The target is a cupin domain-containing protein from Chitinophagaceae.

Target sequence: MSNFITLDKLKTKDALEGATVSFFQTDYQTVGYTVMKAGAEVPLHQHPQEAIDIVLEGMLQMTIGESTGILIRGMTSFVPSNVPHTAKAITDCKVITILHPQRKI

Starting nanobody, numbered sequentially along the chain: QVQLQESGGGLVQAGGSLRLSCAASGNGFRISSMGWYRQAPGKEREFVAGINRGGNTYYADSVKGRFTISRDNAKNTVYLQMNSLKPEDTAVYYCAVVAARRDNRYAPRLYWGQGTQVTVSS

The two are predicted to dock like this:
């Protein structure tokens, strides 16, 4: 795997209605790149990986445990291990998600 | 306020089935994502399944293929069909929903039911 990665050149998969995902992995982490159309919604869930979400474009609403926030370009969320969360694209969005430990794809 | 009314828990033998229901109500609220969590004695609450308003689902690995989540948007009700039950599925099952006021005065919040006991005997 190259040490230099262009996110928009990664192979995409449909993730859910209105969203695609691409990713690369290191030995310890999964880095996801999600492109969402306005209105796309990630279902309520949780996972053992902690997650950092970084908004590159658009307006993303996240509910993490008891807190809800709006994230725009440059803003970041931290989702601790096994905390319930969901996300909704208010506008078209581009989001990086860093998961540790790595996730089986 | 959003109120959650769970039902369908009980005692069942291993290999059996149960269907849980959770009706969400709240004047002036819109329910978006819904899900099920469970907590066994001495353990932390864990995720079981989630479903968004459009019907996209997500399952914990431990229940994939055995449990099915579904929802009726007209009734704001979420269901969990639990098949091939095992003693390790014994837990209090909690309904969870994300809801926001229709008037947009407050951010969406996560709401929890009071739980329904599921006991699977060997």
């Amino acid at each position: 795997m190259s040490n230099f990665i262009t996110l928009d050149k990664l192979k995409t998969k449909d993730a859910l209605e209105g969203a695609t995902v691409s990713f690369f992995q290191t030995d310890y982490q999964t880095v996801g790149y999600t492109v969402m159309k306005a209105g796309a919604e990630v279902p309520l869930h949780q996972h053992p990986q902690e997650a950092i979400d970084i908004v590159l474009e658009g307006m993303l609403q996240m509910t993490i445990g008891e807190s809800t926030g709006i994230l725009i370009r440059g803003m970041t969320s931290f989702v601790p291990s096994n905390v319930p969360h969901t996300a909704k694209a208010i506008t078209d969005c581009k989001v990086i998600t860093i998961l540790h430990p790595q996730r089986k794809i | 306020q959003v109120q959650l009314q769970e039902s369908g828990g009980g005692l069942v033998q291993a290999g059996g089935s149960l269907r849980l229901s959770c009706a969400a109500s709240g004047n002036g609220f819109r329910i978006s994502s819904m899900g099920w969590y469970r907590q066994a004695p001495g353990k932390e609450r864990e995720f079981v399944a989630g479903i968004n308003r459009g019907g996209n689902t997500y399952y914990a690995d431990s229940v994939k293929g055995r449990f099915t989540i579904s929802r009726d948007n007209a009734k704001n009700t979420v269901y969990l069909q639990m098949n091939s039950l095992k003693p390790e599925d014994t837990a209090v099952y909690y309904c969870a929903v994300v809801a926001a006021r229709r008037d947009n005065r407050y951010a969406p919040r996560l709401y929890w039911g009071q739980g329904t006991q599921v006991t699977v005997s060997s």

None of these binders has been made or tested, so every structure and every effect on binding is a prediction.

## Design 1: P108R

We begin in the binder's CDR3, where P108 rests against the target's Q61 and T68 and makes a backbone hydrogen bond to T68. Replacing it with arginine is expected to help a great deal, and this design becomes the current lead.

R108 keeps the backbone bond, adds a hydrogen bond to Q61 and forms a salt bridge with the target's E41. Nearby, the binder's A107 eases away from T68, while its Y106 engages the target's Q61, I70 and I90. A long, positive side chain probably supplies reach and charge that proline cannot.

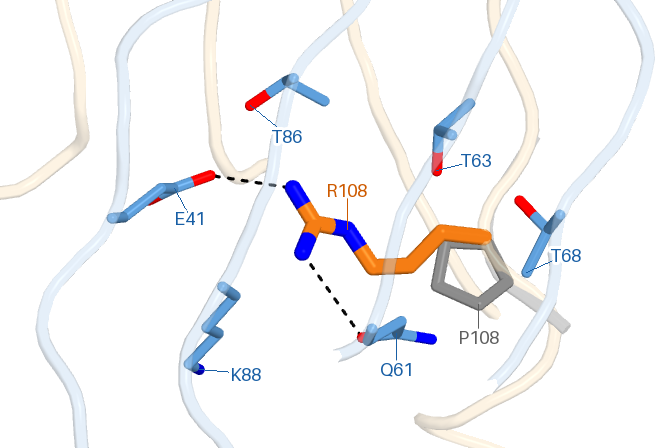
P108R with target residues E41, Q61 and T68, showing the old side chain in gray, the new one in orange and the target's residues in blue. Here and below, any dashes link polar atoms that lie close in one sampled model; the text follows the consensus of the predictions, so the two can differ.

## Design 2: F29Y

Next, the binder's F29, a CDR1 residue with no persistent target contact, becomes tyrosine. The edit is computed to be favorable, and we carry it forward. Y29 makes no lasting contact either, so the interface does not explain the gain.

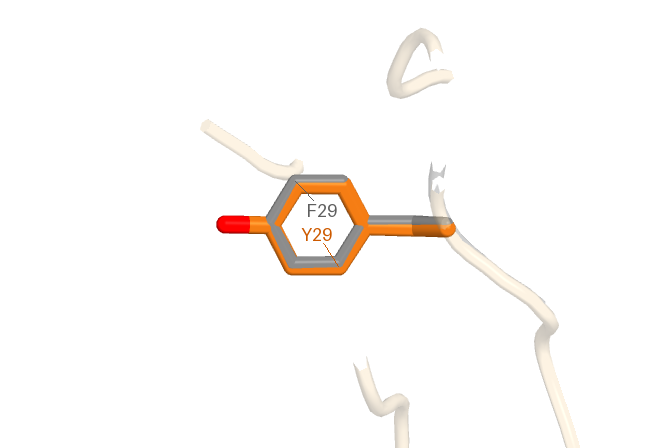
F29Y, with no target residue near enough to be drawn.

## Design 3: R108L

Now we put leucine at binder position 108. In the current lead, the arginine pairs with the target's E41, hydrogen-bonds to Q61, lies along K88 and bonds through its backbone to T63 and T68.

This is expected to hurt badly, and we keep arginine. The variant has no reliable predicted placement on the target. Leucine offers neither charge nor side-chain hydrogen bonds, which suggests that greasy bulk is not enough on this polar patch.

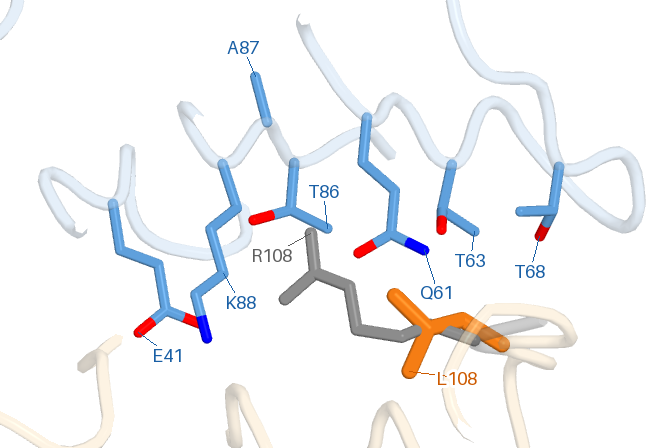
R108L with target residues including E41, Q61, T63, T68 and K88.

## Design 4: A107P

One step back along CDR3, A107 only grazes the target's Q61 and T68. Proline here is computed to be strongly unfavorable, so alanine stays.

P107 does settle against T68, but the binder's Y106 loses its hold on the target's Q61 and I70, and the binder's S33 loses a backbone bond to the target's E41. Proline restricts the backbone and may force the loop into a less suitable shape.

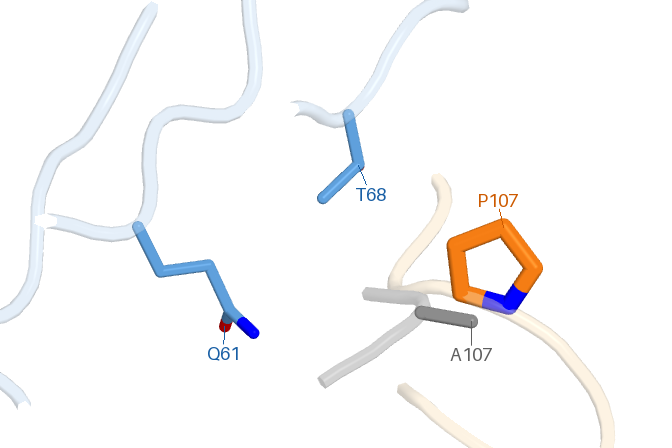
A107P with target residues Q61 and T68.

## Design 5: N52T

Over in CDR2, N52 sits against the target's E41 and P43 and hydrogen-bonds to the E41 backbone. We substitute threonine. The edit is expected to hurt considerably and is dropped.

T52 still touches both residues, but its hydrogen bond is gone, as is the backbone bond from the binder's S33 to E41. Threonine's hydroxyl probably cannot reach as far as asparagine's amide.

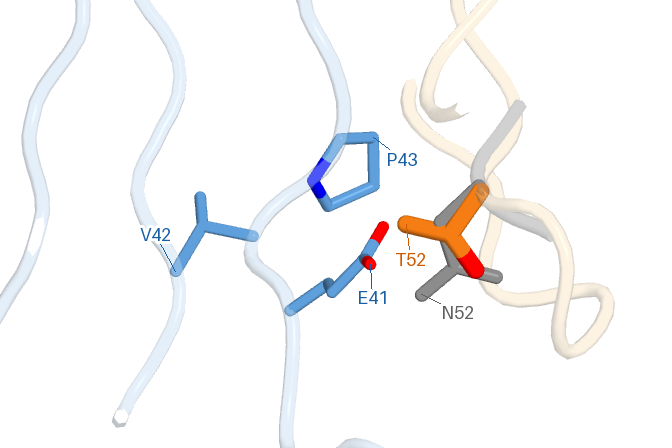
N52T with target residues E41, V42 and P43.

## Design 6: R108P

What happens if binder position 108 goes back to proline, with Y29 in place? The arginine being removed links to the target's E41, Q61, T63, T68 and K88.

The reversal is computed to be highly unfavorable, and the current lead stands. No dependable binding arrangement emerges. As with leucine, the missing salt bridge and side-chain hydrogen bond are the likely cause.

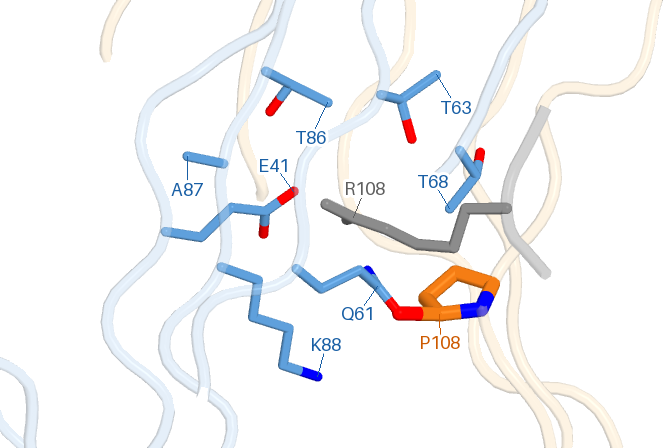
R108P with target residues including E41, Q61, T63, T68 and K88.

## Design 7: S32K

The binder's S32, in CDR1, brushes the target's E41, and this design makes it lysine. We set the edit aside, because it is expected to hurt severely.

The complex is too uncertain for us to read contacts. Lysine could in principle pair with E41, but the binder's R108 already does so, and the target's positive K88 is close. Crowding or repulsion may outweigh any attraction.

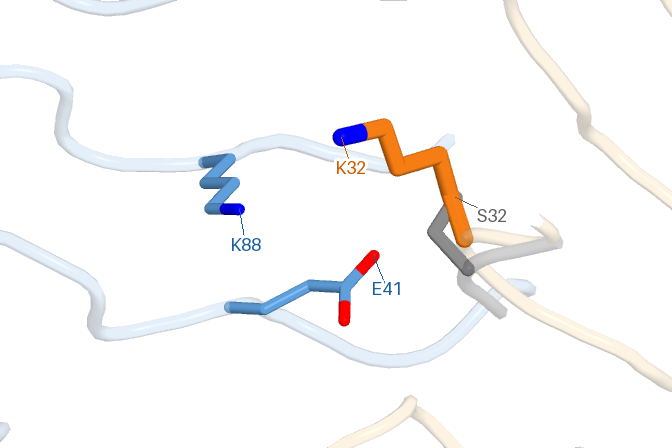
S32K overlaid on the earlier design's pose, with target residues E41 and K88.

## Design 8: S33I

Its neighbor S33 nestles against the target's L44, hydrogen-bonds to that residue's backbone and uses its own backbone to bond to the target's E41. Here it becomes isoleucine.

The computed effect is very unfavorable, and serine remains. We get no trustworthy model of the complex. Isoleucine might seem a natural partner for leucine, but it removes the hydroxyl and adds branched bulk where space is probably tight.

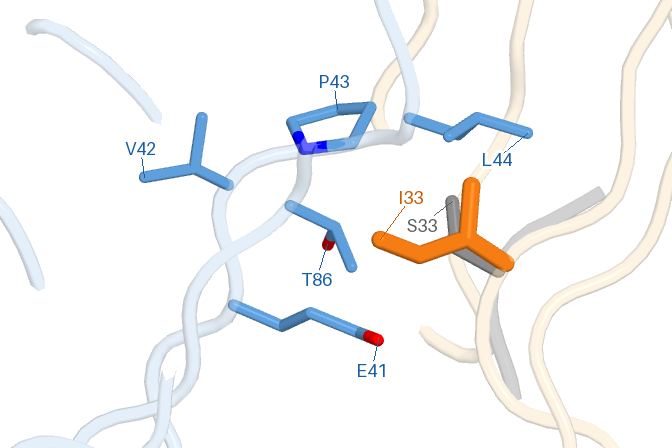
S33I overlaid on the earlier design's pose, with target residues including E41, P43 and L44.

## Design 9: S33N

Now asparagine, a polar residue, replaces that same binder serine with its bonds to the target's E41 and L44. This too is expected to hurt greatly, and it is not kept.

Again the binder finds no convincing position. Since asparagine can form hydrogen bonds, polarity alone seems insufficient. Both replacements are larger than serine, pointing to a need for a small side chain with precise geometry.

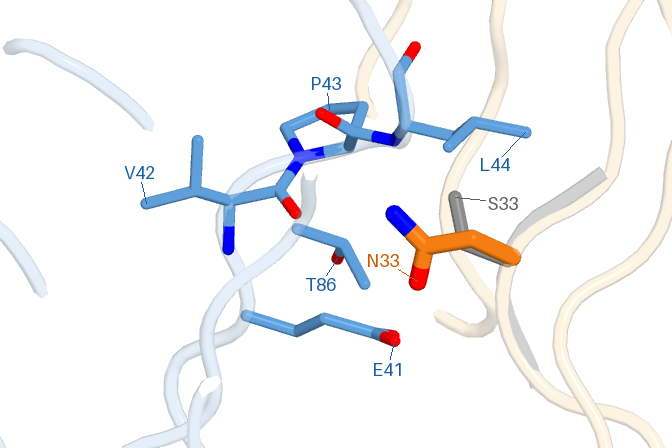
S33N overlaid on the earlier design's pose, with target residues including E41, P43 and L44.

## Design 10: Y106S

Back in CDR3, Y106 lies against the target's I70 and I90, with a backbone hydrogen bond to Q61. Shrinking it to serine is computed to be sharply unfavorable, so we retain tyrosine.

S106 merely skims the target's T68, and the binder's R105 now comes near the target's K88, positive beside positive. The aromatic ring probably covers a hydrophobic patch and helps hold the loop in position.

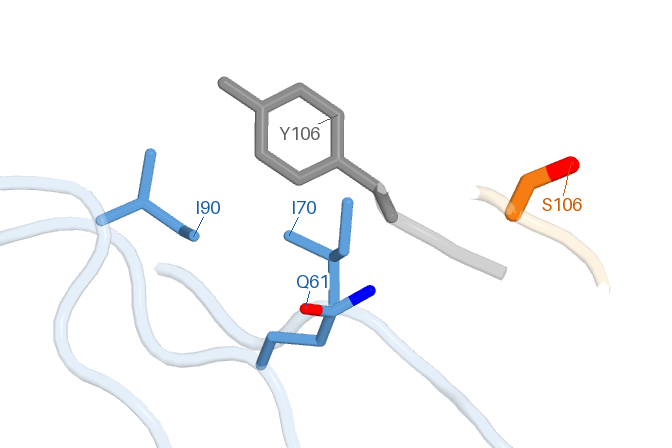
Y106S with target residues Q61, I70 and I90.

## Design 11: N56S

In CDR2, N56 leans on the target's L16. Changing it to serine is expected to help, and this design takes over as the current lead.

S56 has only glancing contact with the target's L16, E17 and P43. Perhaps a polar amide was a poor neighbor for leucine, though the contacts give no clear explanation. Notice that a design can improve while a residue touches less.

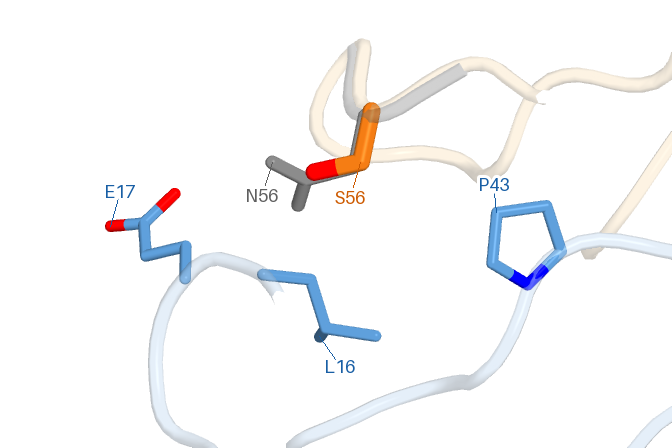
N56S with target residues L16, E17 and P43.

## Design 12: I51Y

Staying in CDR2, we take I51, which has just a light touch on the target's P43, and make it tyrosine. The result is computed to be very unfavorable, and isoleucine stays.

The prediction does not settle on a credible complex. This position usually points into a nanobody's core, so the larger ring may disturb the support beneath the loop.

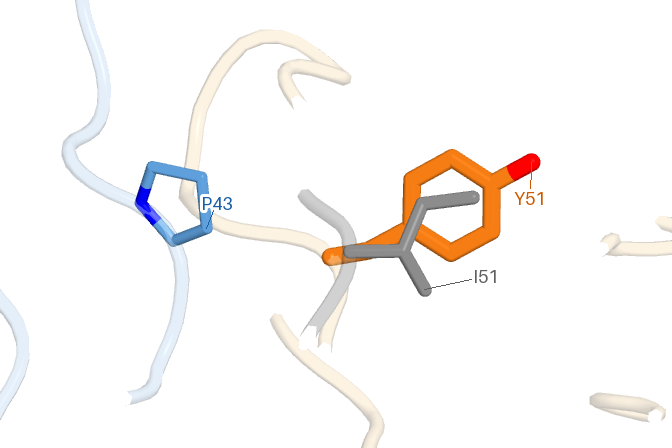
I51Y overlaid on the earlier design's pose, with target residue P43.

## Design 13: Y58N

Further along CDR2, Y58 spreads across the target's V42, P43 and H45. Asparagine in its place is expected to hurt, though less than the other setbacks so far, and we leave it behind.

N58 retains only the contact with H45. A broad ring is probably better at covering the nonpolar valine and proline than a short amide.

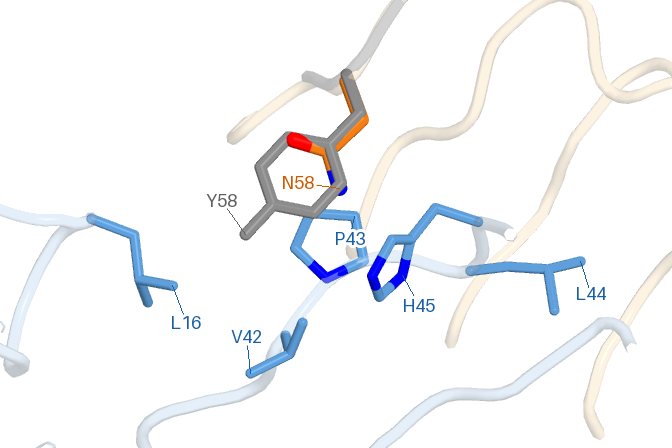
Y58N with target residues including V42, P43 and H45.

## Design 14: R108P

We revisit proline at binder position 108, now with S56 present. The arginine here has its salt bridge to the target's E41 and its hydrogen bonds to Q61 and T68. Once more the swap is computed to be strongly unfavorable, and arginine is kept.

This time we can inspect a complex. P108 touches Q61 and T68 and preserves the backbone bond, but the salt bridge and the bond to Q61 disappear. The binder's A107 returns to T68, while its Y106 lets go of the target's Q61 and I70 and its Y58 leaves the target's V42. Arginine thus seems to support contacts beyond its own.

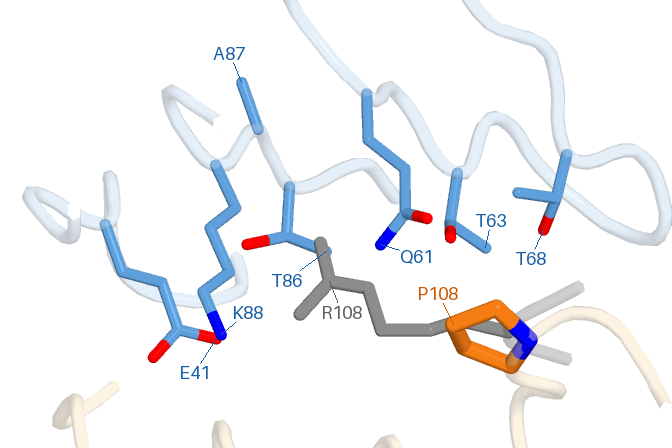
R108P with target residues including E41, Q61 and T68.

## Design 15: S33I

Isoleucine also comes up again at binder position 33, where the current lead's serine touches the target's L44 and hydrogen-bonds to its backbone. It is expected to hurt heavily here as well, and is discarded.

The binder's placement is again unresolved. Having S56 does not appear to relax the need for a small side chain here.

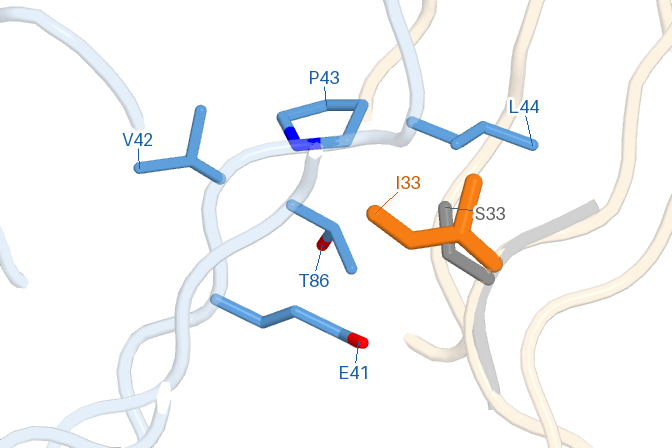
S33I overlaid on the earlier design's pose, with target residues including P43 and L44.

## Design 16: G50W

At the base of CDR2, G50 sits just within reach of the target's P43 and L44. We replace it with tryptophan, the largest side chain. That is computed to be deeply unfavorable, so glycine remains.

No well-defined complex is predicted. The space above this glycine is probably where the target's loop sits, and tryptophan would get in its way.

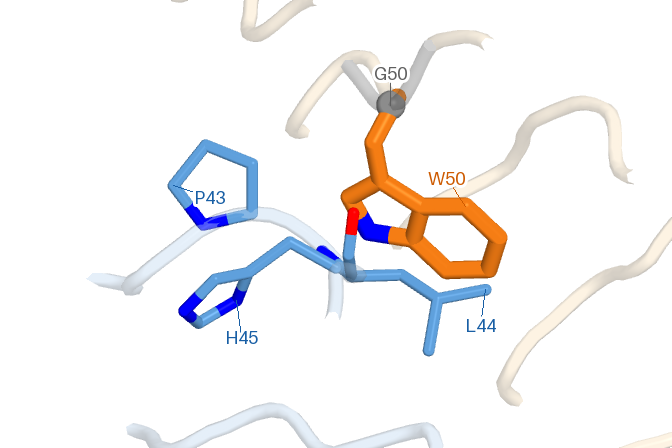
G50W overlaid on the earlier design's pose, with target residues P43, L44 and H45.

## Design 17: G35V

Another binder glycine, G35 at the end of CDR1, makes faint contact with the target's L44. This design gives it a more modest side chain, valine. The edit is expected to hurt a lot, and the current lead is unchanged.

We again lack a reliable structure. Even valine may fill the hollow that L44 needs, so a light contact does not necessarily mean spare room.

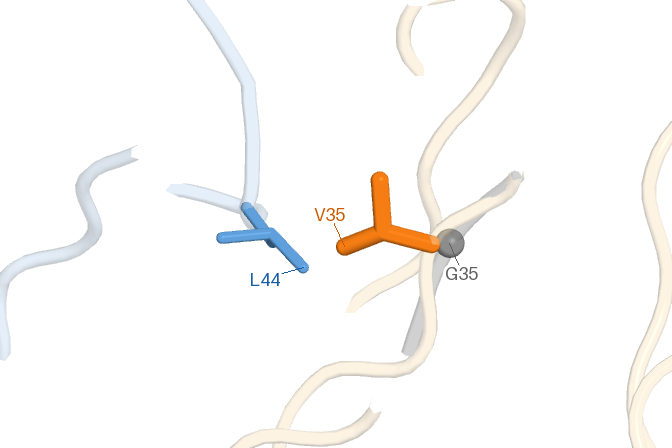
G35V overlaid on the earlier design's pose, with target residue L44.

## Design 18: R105P

In CDR3, R105 makes a backbone hydrogen bond to the target's Q61. Proline here is computed to be favorable, and we adopt it.

P105 has no sustained target contact, and the binder's Y106 also loses its backbone bond to Q61, while the binder's R108 gains contact with the target's K88. Proline may steady the loop, or removing a positive charge may ease the approach to K88. The contacts alone do not settle it.

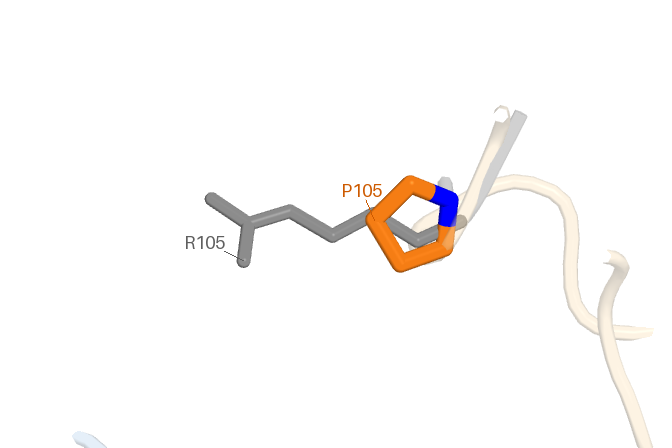
R105P, with no target residue near enough to be drawn.

## What this target wants

That last design is the best overall. It carries P108R, F29Y, N56S and R105P, and is expected to bind far better than the starting nanobody, with a confidently modelled interface.

Final sequence: QVQLQESGGGLVQAGGSLRLSCAASGNGYRISSMGWYRQAPGKEREFVAGINRGGSTYYADSVKGRFTISRDNAKNTVYLQMNSLKPEDTAVYYCAVVAARRDNPYARRLYWGQGTQVTVSS

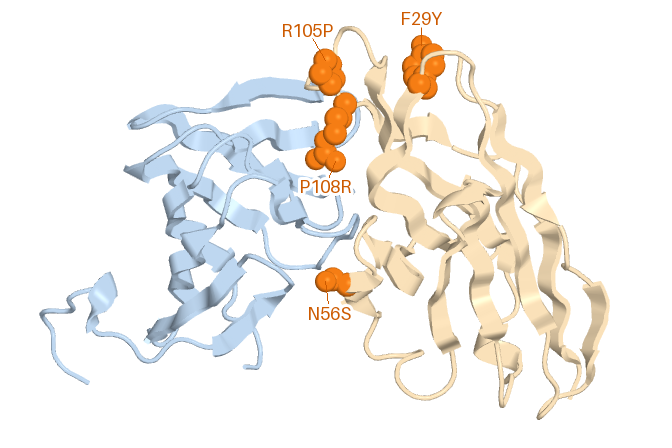
The final complex, with the target in pale blue, the binder in pale orange and the side chains that differ from the start as orange spheres.

The predictions favor a binder that fits closely around the target's loop from E41 to Q46. That means a small serine at binder position 33 and asparagine at 52 to hydrogen-bond to the loop's backbone, an aromatic ring at 58 to cover it, and glycines at 35 and 50 to leave room. The binder's Y37, F47, V98, L110 and W112 provide a largely hydrophobic surface for the target's L44, H45, Q46, P84 and T86, although no edit probes them.

In CDR3, the predictions favor arginine at 108, reaching the target's E41 and Q61, and tyrosine at 106, against the target's I90. Binder residues Y29, S56 and P105 are also preferred, for less certain reasons.

They argue against added bulk at binder positions 32, 33, 35, 50 and 51, against trading away the polar reach of 52 and 108, and against shrinking the rings at 58 and 106. Proline depends on its place: it is expected to help at 105 and to hurt at 107 and 108.